# An antibody Fv against a DUF5666 domain

The binder covered several β-strands and a connecting loop on its target, a DUF5666 domain-containing protein from Alphaproteobacteria. All structures and binding outcomes here were computed rather than measured.

Target sequence: MSLFHHAPAACLLAIFFAAQPSLADRAAAHHTYVTKYNPDKIVSLKGTISSVDYRNPHIFFEITVTSRDGSTTTWRVETEAIAKAQAKDLSESKLQVGTAVVVTGWMSRTGEAEIGLKSISIGAKTYTIRNTAR

Starting Fv: VH: QVQLVQSGSELKKPGASVKVSCKASGYTFTSHNMHWVRQAPGQGLEWMGWINAKTGGPTYADDFKGRFVFSLDTSVSTAYLQISSLKAEDTAVYYCARIRSSTSQLSYWGQGTLVTVSS VL: DIVMTQSPLSLPVTPGEPASISCKSSQSLYDFLSGKIRLAWYLQKPGQSPQLLIYWASKRASGVPDRFSGSGSGTDFTLKISRVEAEDVGVYYCKQSLDGIAFGQGTKLEIK

Computed backbone of the complex, before any changes:
């Protein structure tokens, strides 16, 4: 439902404690996913990593995408906490400025150039970080 | 402020080659791609393609795959258009142009370089 | 390839009167990634390089007088000049930037 379940899932986030992450980290992560990205708008973008913020509560990076008309757009990509990314073999060494990638994920609800990451392809290998926007 | 200053007019015979330059100033050259646009006398604008200013990788419009070569010299912030095996129909004004980020449109244009190919 | 077709190709206008230029594309210019319509209008005054007038179908570029307006969606686009002035003489081009770049044929606006 587009007007969504936004709120009901909030209760479940309180139990997501693996290594005593802060309640703010869990609430921020939950709030971001259910209110920020559109599960019906999945896209794949080919680009080059232009900045990386490999930190908790969520890893962010930017890719520069060049269209056939020669215009460029910088896309901000939200991933997951470091522990979740590392469990999927998406280490910091793989997310370096200048790396050519294909990012698949869910577009921002606001129309900003932002994506919630589903998977990333680097060379021949694909790293799936999240299976649903929900 | 962004400026694109092109080399002067050229008079060439069929079969020769020409290299048009486009010197950029007022911005970081490698951060913005460079486009080329042709205009034959009395005719409309034709987009020829662009070159990635960071990588040097060109993209050509279909009609310009062949005798037209884009290149760069980043040490002097200059883009080049080279046309080989010149034909009379290559007679045109050639513009370099750059996209302005706020509009995503070609907004900065060189003054144009007239290339005349005649026997 | 996206084909851009302008009409009319020649447009004589009395100063102070309105002018309207049509541009049609062979396919929709909506870009779902940006949410923008990738249609622009340019003016090339005699002896000059082209200058951007309108982008995203309807947005005026900086410094462009408000007598210029763009409209349209899908495949049908219009540039309007509410009151033509002598400085408006030149050739007007529409341009798509959804798949590569392609210009219309141009519309020559002249004072009669």
């Amino acid at each position: 439902m587009s007007l969504f379940h936004h709120a009901p899932a909030a209760c479940l986030l309180a139990i997501f404690f693996a290594a005593q992450p802060s309640l703010a980290d869990r609430a921020a992560a939950h709030h971001t996913y259910v209110t920020k990205y559109n599960p019906d708008k999945i896209v794949s973008l080919k680009g080059t990593i232009s900045s990386v913020d490999y930190r908790n509560p969520h890893i962010f990076f930017e890719i520069t995408v060049t269209s056939r008309d020669g215009s460029t757009t910088t896309w901000r990509v939200e991933t997951e906490a470091i522990a979740k990314a590392q469990a999927k073999d998406l280490s910091e060494s793989k997310l370096q400025v200048g790396t050519a990638v294909v990012v698949t994920g869910w577009m921002s609800r606001t129309g900003e150039a932002e994506i919630g990451l589903k998977s990333i392809s680097i060379g021949a290998k694909t790293y799936t970080i999240r299976n649903t926007a929900r | 402020q962004v400026q694109l200053v092109q080399s002067g007019s050229e008079l060439k015979k069929p079969g020769a080659s020409v290299k048009v330059s486009c010197k950029a100033s007022g911005y970081t050259f490698t951060s913005h791609n460079m486009h080329w646009v042709r205009q034959a006398p009395g005719q409309g604008l034709e987009w020829m393609g662009w070159i990635n200013a960071k990588t040097g990788g060109p993209t050509y419009a279909d009609d310009f795959k062949g005798r037209f070569v884009f290149s760069l010299d980043t040490s002097v912030s200059t883009a080049y258009l080279q046309i080989s095996s010149l034909k009379a129909e290559d007679t045109a004004v050639y513009y370099c142009a750059r996209i302005r980020s706020s509009t995503s449109q070609l907004s900065y244009w060189g003054q144009g370089t007239l290339v005349t190919v005649s026997s | 390839d996206i084909v851009m077709t302008q009409s009319p190709l020649s447009l004589p206008v009395t100063p102070g009167e309105p002018a309207s230029i049509s541009c049609k594309s062979s396919q929709s210019l909506y870009d779902f990634l940006s949410g923008k319509i990738r249609l622009a209008w340019y003016l090339q005054k005699p002896g000059q390089s082209p200058q951007l007038l309108i982008y995203w179908a309807s947005k005026r570029a900086s410094g462009v007088p408000d007598r210029f307006s763009g409209s349209g969606s899908g495949t049908d686009f219009t540039l309007k000049i509410s009151r033509v002035e002598a400085e408006d003489v030149g050739v007007y081009y529409c341009k798509q930037s959804l798949d590569g770049i392609a210009f219309g044929q141009g519309t020559k606006l002249e004072i009669k």

The loop presented the charged pair Arg68 and Asp69, followed by Gly70, Ser71 and Thr72. Nearby, Val43, Leu45, Val65, Trp75 and Met107 formed a hydrophobic patch. Binder residues carry H: (heavy) or L: (light), numbered sequentially along each chain; target residues have no prefix. Each candidate was built on the current lead, initially the starting Fv.

## Candidate 1

The substitutions were H:asparagine 33 to threonine, L:leucine 33 to arginine, L:arginine 38 to histidine and L:aspartate 99 to glycine. H:Asn33 had hydrogen-bonded to the Gly70 backbone, and L:Leu33 had lain against the hydrophobic patch. L:Arg38 had bonded to Asp69 and Ser71, and L:Asp99 had paired with Arg68.

Predicted affinity fell far below the current lead's. No reliable pose emerged, plausibly because both salt bridges were removed while a charge was pushed toward nonpolar surface.

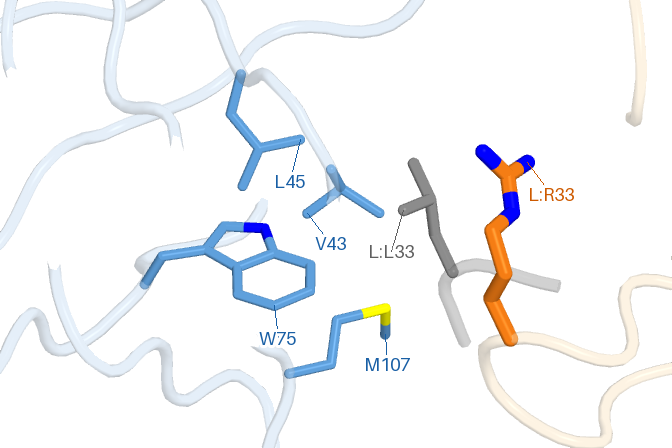
L:leucine 33 to arginine beside Val43, Leu45, Trp75 and Met107, with the old side chain gray, the new orange and target residues blue. Dashes in these pictures mark polar contacts in a single prediction; some don't hold up in repeat predictions, and the text doesn't count them.

## Candidate 2

This candidate combined H:histidine 35 to aspartate, L:phenylalanine 32 to isoleucine, L:leucine 33 to threonine and L:arginine 38 to glycine. H:His35 had grazed Asp69 and Gly70, and L:Phe32 the patch. L:Leu33 and L:Arg38 had held the patch and Asp69, respectively.

The variant was predicted to bind far worse, and its placement was uncertain. Asp69 had lost its positive partner and may have gained a repelling neighbor.

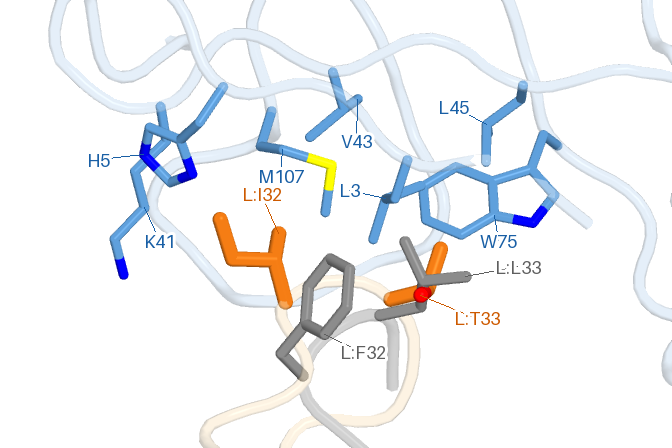
L:leucine 33 to threonine and L:phenylalanine 32 to isoleucine near Val43, Leu45, Trp75 and Met107.

## Candidate 3

The changes were H:isoleucine 99 to proline, H:serine 102 to phenylalanine, L:arginine 38 to lysine and L:glycine 100 to serine. H:Ile99 had rested on Ser71, and H:Ser102 had lacked a stable contact. L:Arg38 had engaged Asp69 and Ser71, while L:Gly100 had skimmed the loop.

Under these substitutions, predicted affinity rose, and all four were carried forward. L:Lys38 kept both of arginine's bonds, L:Ser100 hydrogen-bonded to Arg68, and H:Phe102 made a backbone-to-backbone bond with Thr72. H:Pro99 gave up the Ser71 contact, but H:Ser104 now bonded to Asp69. The richer hydrogen bonding probably helped, though no single change could be credited.

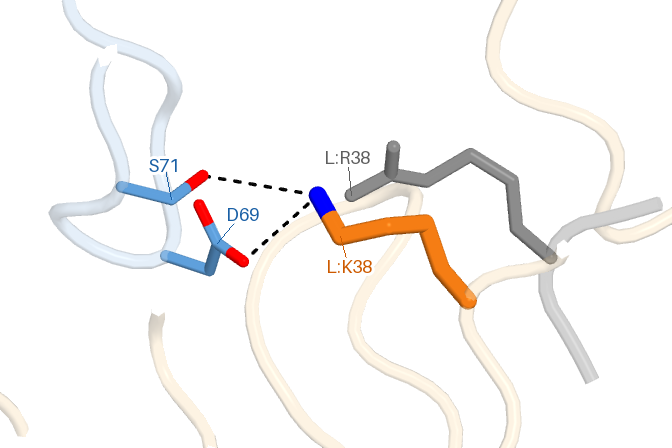
L:arginine 38 to lysine with Asp69 and Ser71.

## Candidate 4

Here H:tryptophan 50 to glutamate accompanied H:phenylalanine 102 to tyrosine, L:phenylalanine 32 to tyrosine and L:serine 34 to isoleucine. H:Trp50 had covered Thr66, Asp69 and Gly70 and bonded to the Arg68 backbone. H:Phe102 had bonded to Thr72, L:Phe32 had leaned on Trp75 and Met107, and L:Ser34 had brushed Thr73.

This binder greatly underperformed the current lead in the prediction and found no dependable pose. Replacing a broad ring with an acid beside Asp69 was a likely cause.

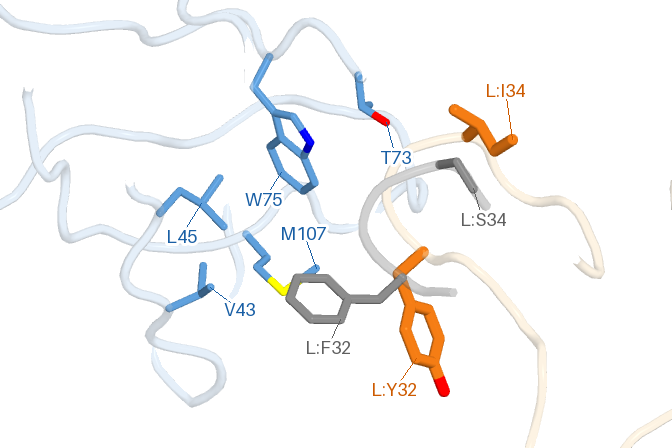
L:phenylalanine 32 to tyrosine and L:serine 34 to isoleucine near Thr73, Trp75 and Met107.

## Candidate 5

H:histidine 35 to arginine was paired with H:phenylalanine 102 to asparagine. The histidine had only grazed Asp69; the phenylalanine had bonded to Thr72 through its backbone.

Computed affinity diminished relative to the current lead. H:Asn102 preserved the backbone bond and H:Arg35 reached Gly70, but H:Ser104 lost Asp69 and L:Leu33 lost a backbone bond to Trp75. The long arginine may have crowded the loop.

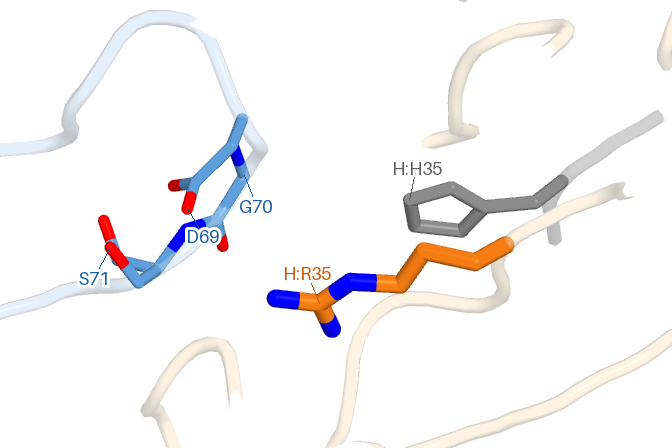
H:histidine 35 to arginine beside Asp69, Gly70 and Ser71.

## Candidate 6

The substitutions were L:phenylalanine 32 to proline and L:serine 100 to arginine. The former residue had contacted Trp75 and Met107, and the latter had hydrogen-bonded to Arg68.

The variant was expected to bind much more weakly. The pose shifted, L:Pro32 made no lasting contact, and L:Arg100 met Arg68 backbone to backbone. H:Trp50, H:Phe102 and H:Ser104 lost their hydrogen bonds. Lost aromatic packing and a positive charge near Arg68 could both have contributed.

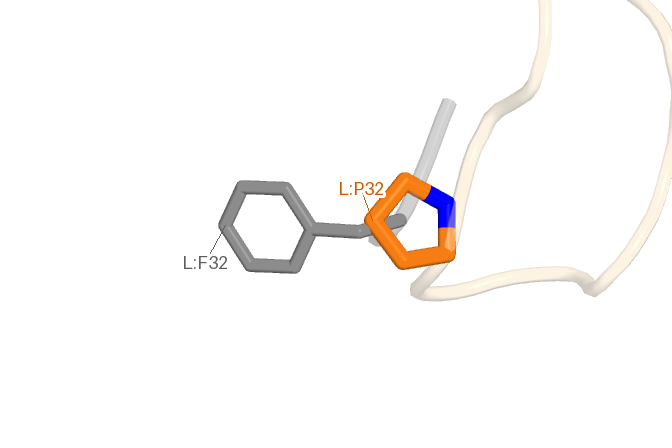
L:phenylalanine 32 to proline, with no target residue close enough to draw.

## Candidate 7

This candidate carried H:histidine 35 to arginine, H:phenylalanine 102 to glutamine, H:serine 104 to asparagine and L:serine 100 to aspartate. H:His35 had skimmed Asp69, while the other three had bonded to Thr72, Asp69 and Arg68, respectively.

With these changes, modelled affinity dropped steeply. In an altered pose, H:Arg35 bonded to the loop backbone, H:Gln102 left Thr72, H:Asn104 rested on Ser71, and L:Asp100 scarcely reached Arg68. L:Lys38 lost both its bonds, suggesting that larger residues around Asp69 had displaced the loop.

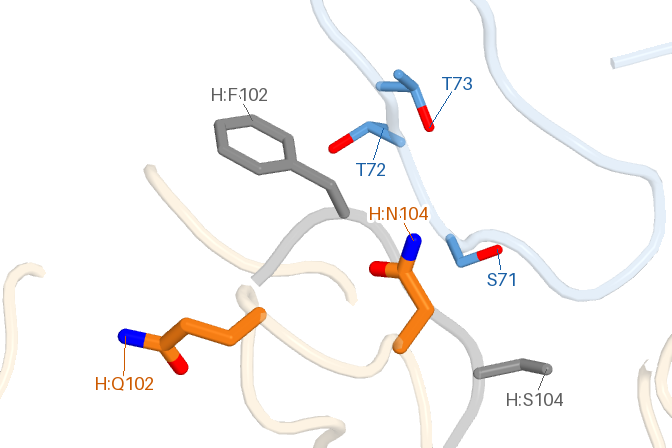
H:serine 104 to asparagine and H:phenylalanine 102 to glutamine near Ser71, Thr72 and Thr73.

## Candidate 8

H:tryptophan 50 to leucine came with H:threonine 59 to glutamate and L:lysine 38 to arginine. The tryptophan had lain across the loop, the threonine had brushed Arg68, and the lysine had held Asp69 and Ser71.

The resulting binder fell far short of the current lead in predicted binding, with no trustworthy pose. L:Arg38 had made those same bonds in the starting Fv, so suspicion fell on the heavy chain, where leucine lacked tryptophan's breadth and side-chain hydrogen-bond donor.

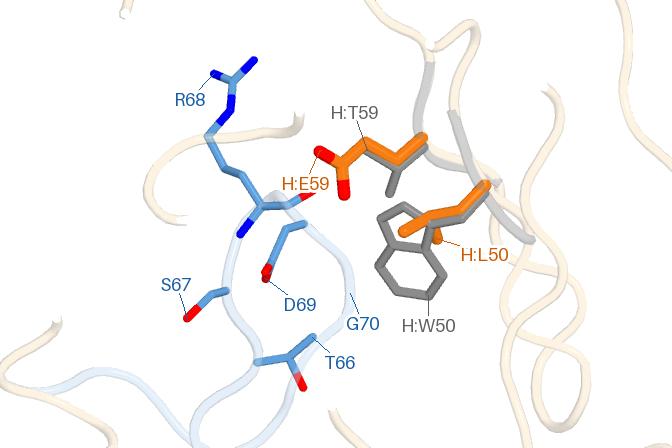
H:tryptophan 50 to leucine and H:threonine 59 to glutamate beside Thr66, Arg68, Asp69 and Gly70.

## Candidate 9

The changes were H:phenylalanine 102 to glycine and H:serine 104 to proline, at residues that had bonded to Thr72 and Asp69, respectively.

Predicted affinity was greatly diminished, and the complex could not be placed reliably. Proline had no hydroxyl to offer Asp69, and the two substitutions may also have reshaped CDR-H3.

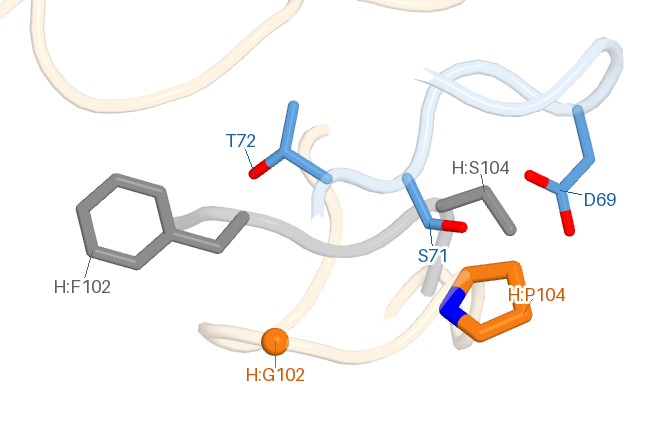
H:serine 104 to proline and H:phenylalanine 102 to glycine near Asp69, Ser71 and Thr72.

## Candidate 10

This candidate joined H:threonine 103 to serine, L:phenylalanine 32 to tryptophan and L:serine 100 to aspartate. H:Thr103 had grazed Ser71, L:Phe32 had covered Trp75 and Met107, and L:Ser100 had bonded to Arg68.

The variant was predicted to bind better and became the current lead. L:Trp32 extended its reach to Val43 and Leu45, probably burying more of the patch, while H:Ser103 stayed peripheral. L:Asp100 took over the Arg68 salt bridge from L:Asp99. It had not made this bridge in candidate 7, so its value apparently depended on its surroundings.

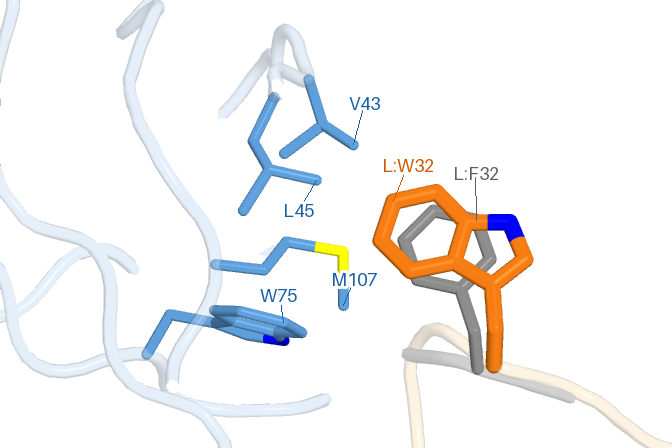
L:phenylalanine 32 to tryptophan with Val43, Leu45, Trp75 and Met107.

## Candidate 11

L:leucine 33 to isoleucine was combined with L:aspartate 100 to glutamate. The leucine had contacted Leu45, Val65 and Trp75, and the aspartate had paired with Arg68.

Under this pair, computed affinity moved upward, and both were retained. L:Ile33 kept Leu45, Val65 and the backbone bond to Trp75, though it no longer packed against that residue. L:Glu100 kept the salt bridge. The contacts did not explain the gain; glutamate's longer reach may have eased the geometry.

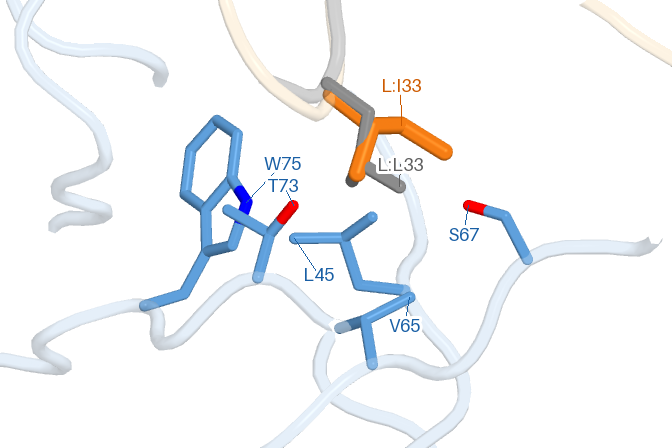
L:leucine 33 to isoleucine among Leu45, Val65 and Trp75.

## Candidate 12

The substitutions were H:histidine 35 to asparagine and L:serine 34 to asparagine. The old residues had only brushed Asp69 and Thr73, respectively.

In the model, this binder trailed the current lead by a wide margin. H:Asn35 made no stable contact, while L:Asn34 bonded to Ser67 and Ser71. The pose moved, and H:Asn33 and H:Trp50 lost their bonds to the target backbone. The new bonds apparently came at the expense of better ones.

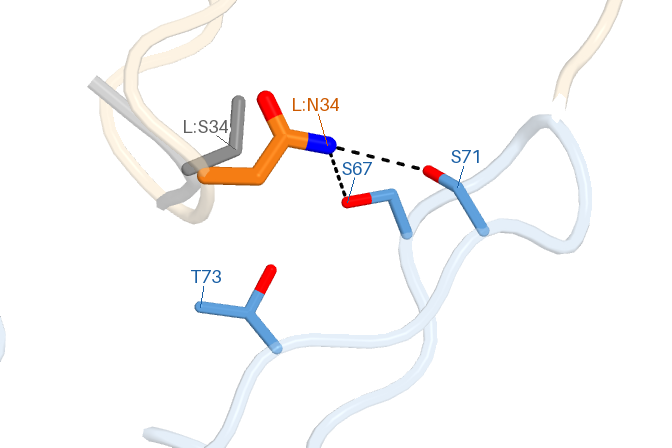
L:serine 34 to asparagine with Ser67, Ser71 and Thr73.

## Candidate 13

H:asparagine 33 to glycine accompanied L:aspartate 99 to tryptophan and L:glutamate 100 to glycine. H:Asn33 had bonded to Gly70, L:Asp99 had by now only skimmed the loop, and L:Glu100 had paired with Arg68.

Expected affinity declined from that of the current lead. L:Trp99 lay against Arg68, but neither glycine kept its predecessor's bond. The added packing seemed insufficient to replace a hydrogen bond and a salt bridge.

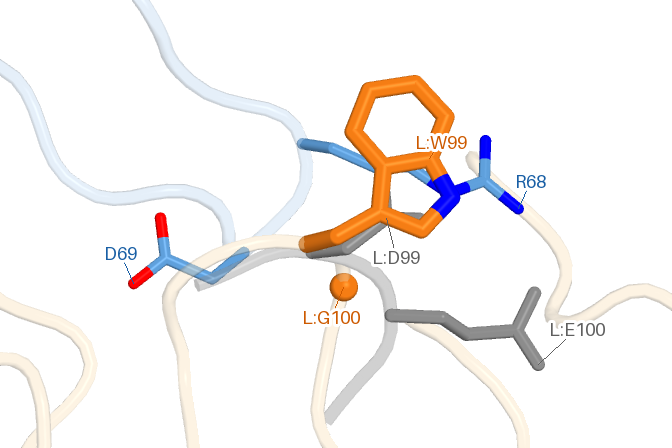
L:aspartate 99 to tryptophan and L:glutamate 100 to glycine beside Arg68 and Asp69.

## Candidate 14

The changes were H:phenylalanine 102 to glycine, H:serine 103 to glutamate and L:serine 34 to aspartate. The phenylalanine had bonded to Thr72, and the serines had grazed Ser71 and Thr73, respectively.

The variant was predicted to bind far worse. H:Gly102 kept the backbone bond, H:Glu103 stayed marginal, and L:Asp34 rested on Thr73. However, L:Lys38 lost Asp69 and Ser71, perhaps because the new acids competed for its charge.

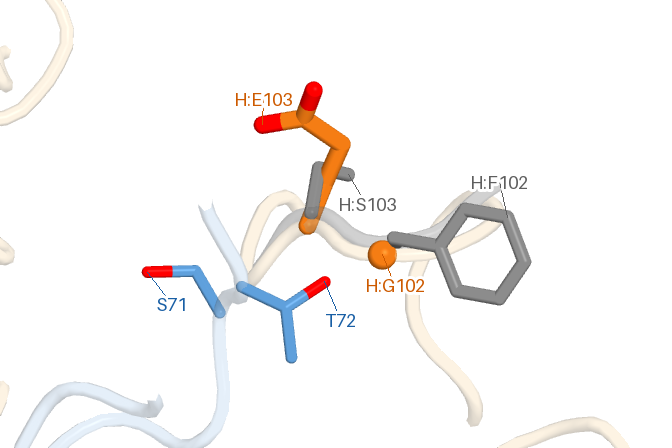
H:phenylalanine 102 to glycine and H:serine 103 to glutamate near Ser71 and Thr72.

## Candidate 15

This candidate carried H:asparagine 33 to tyrosine, H:tryptophan 50 to histidine, L:serine 34 to arginine and L:aspartate 99 to tryptophan. The heavy-chain pair had bonded to the Gly70 and Arg68 backbones; the light-chain pair had made only glancing contacts.

With these substitutions, predicted affinity sank sharply and no credible pose remained. Disturbing both backbone anchors was a plausible cause, although the added bulk could also have interfered.

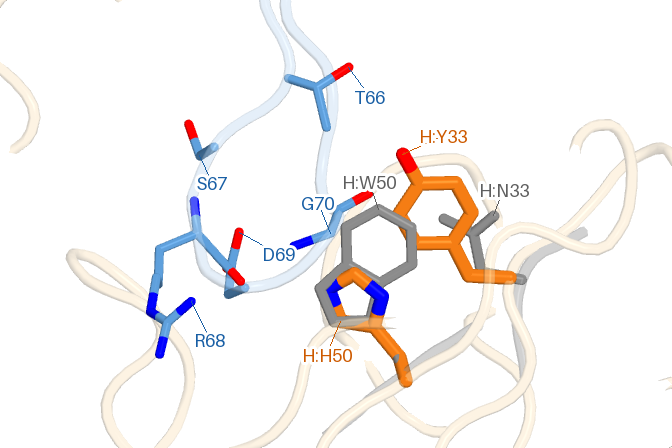
H:tryptophan 50 to histidine and H:asparagine 33 to tyrosine beside Thr66, Arg68, Asp69 and Gly70.

## Candidate 16

H:serine 104 to threonine came with L:aspartate 99 to glutamate and L:glutamate 100 to methionine. H:Ser104 had bonded to Asp69, L:Asp99 had brushed the loop, and L:Glu100 had paired with Arg68.

This binder performed far below the current lead in predicted binding. It moved to another surface, with H:Thr104 on Thr110 and Glu112, L:Met100 on Arg109, and L:Glu99 barely reaching Thr35. Altering partners of both loop charges together probably released the loop.

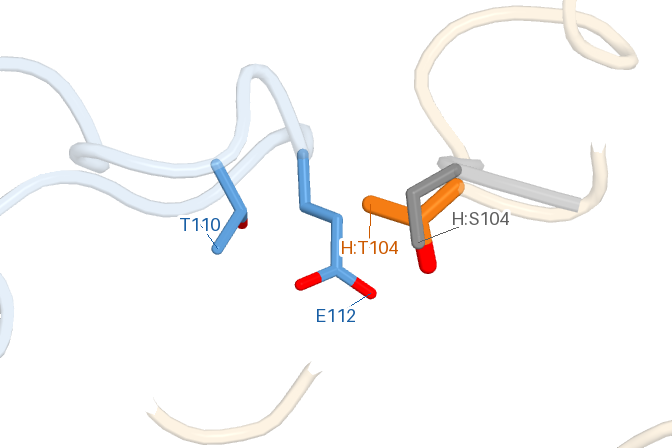
H:serine 104 to threonine with Thr110 and Glu112.

## What the target favored

Candidate 11 was the best overall, combining its substitutions with those of candidates 3 and 10. It had a confidently modelled interface and was predicted to bind far better than the starting Fv.

Final Fv: VH: QVQLVQSGSELKKPGASVKVSCKASGYTFTSHNMHWVRQAPGQGLEWMGWINAKTGGPTYADDFKGRFVFSLDTSVSTAYLQISSLKAEDTAVYYCARPRSFSSQLSYWGQGTLVTVSS VL: DIVMTQSPLSLPVTPGEPASISCKSSQSLYDWISGKIKLAWYLQKPGQSPQLLIYWASKRASGVPDRFSGSGSGTDFTLKISRVEAEDVGVYYCKQSLDEIAFGQGTKLEIK

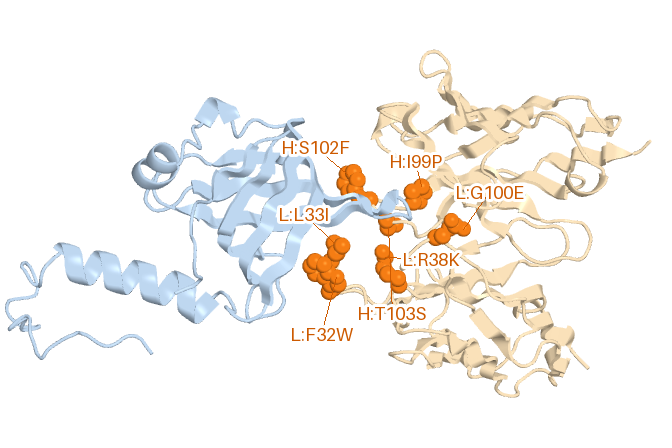
The final complex, with the target pale blue, the binder pale orange and side chains differing from the start as orange spheres.

The predictions favored complementary partners for both loop charges. Asp69 was met by a positive side chain, L:Lys38, and the small hydroxyl residues H:Ser104 and L:Ser97. Arg68 was met by the acids L:Glu100 and H:Asp62. H:Trp50 and H:Asn33 secured the neighboring target backbone, while H:102 bonded to Thr72 through its own backbone, which several side chains allowed. The hydrophobic patch favored a large aromatic at L:32 beside a branched aliphatic residue at L:33.

The predictions disfavored candidates that replaced H:Trp50, H:His35, H:Ser104 or L:Ser34, brought like charges toward the loop, or put polar residues at L:33. These changes always came with others, so their individual costs remained uncertain. Across the series, new contacts tended to be favored when the existing hold on Arg68 and Asp69 survived.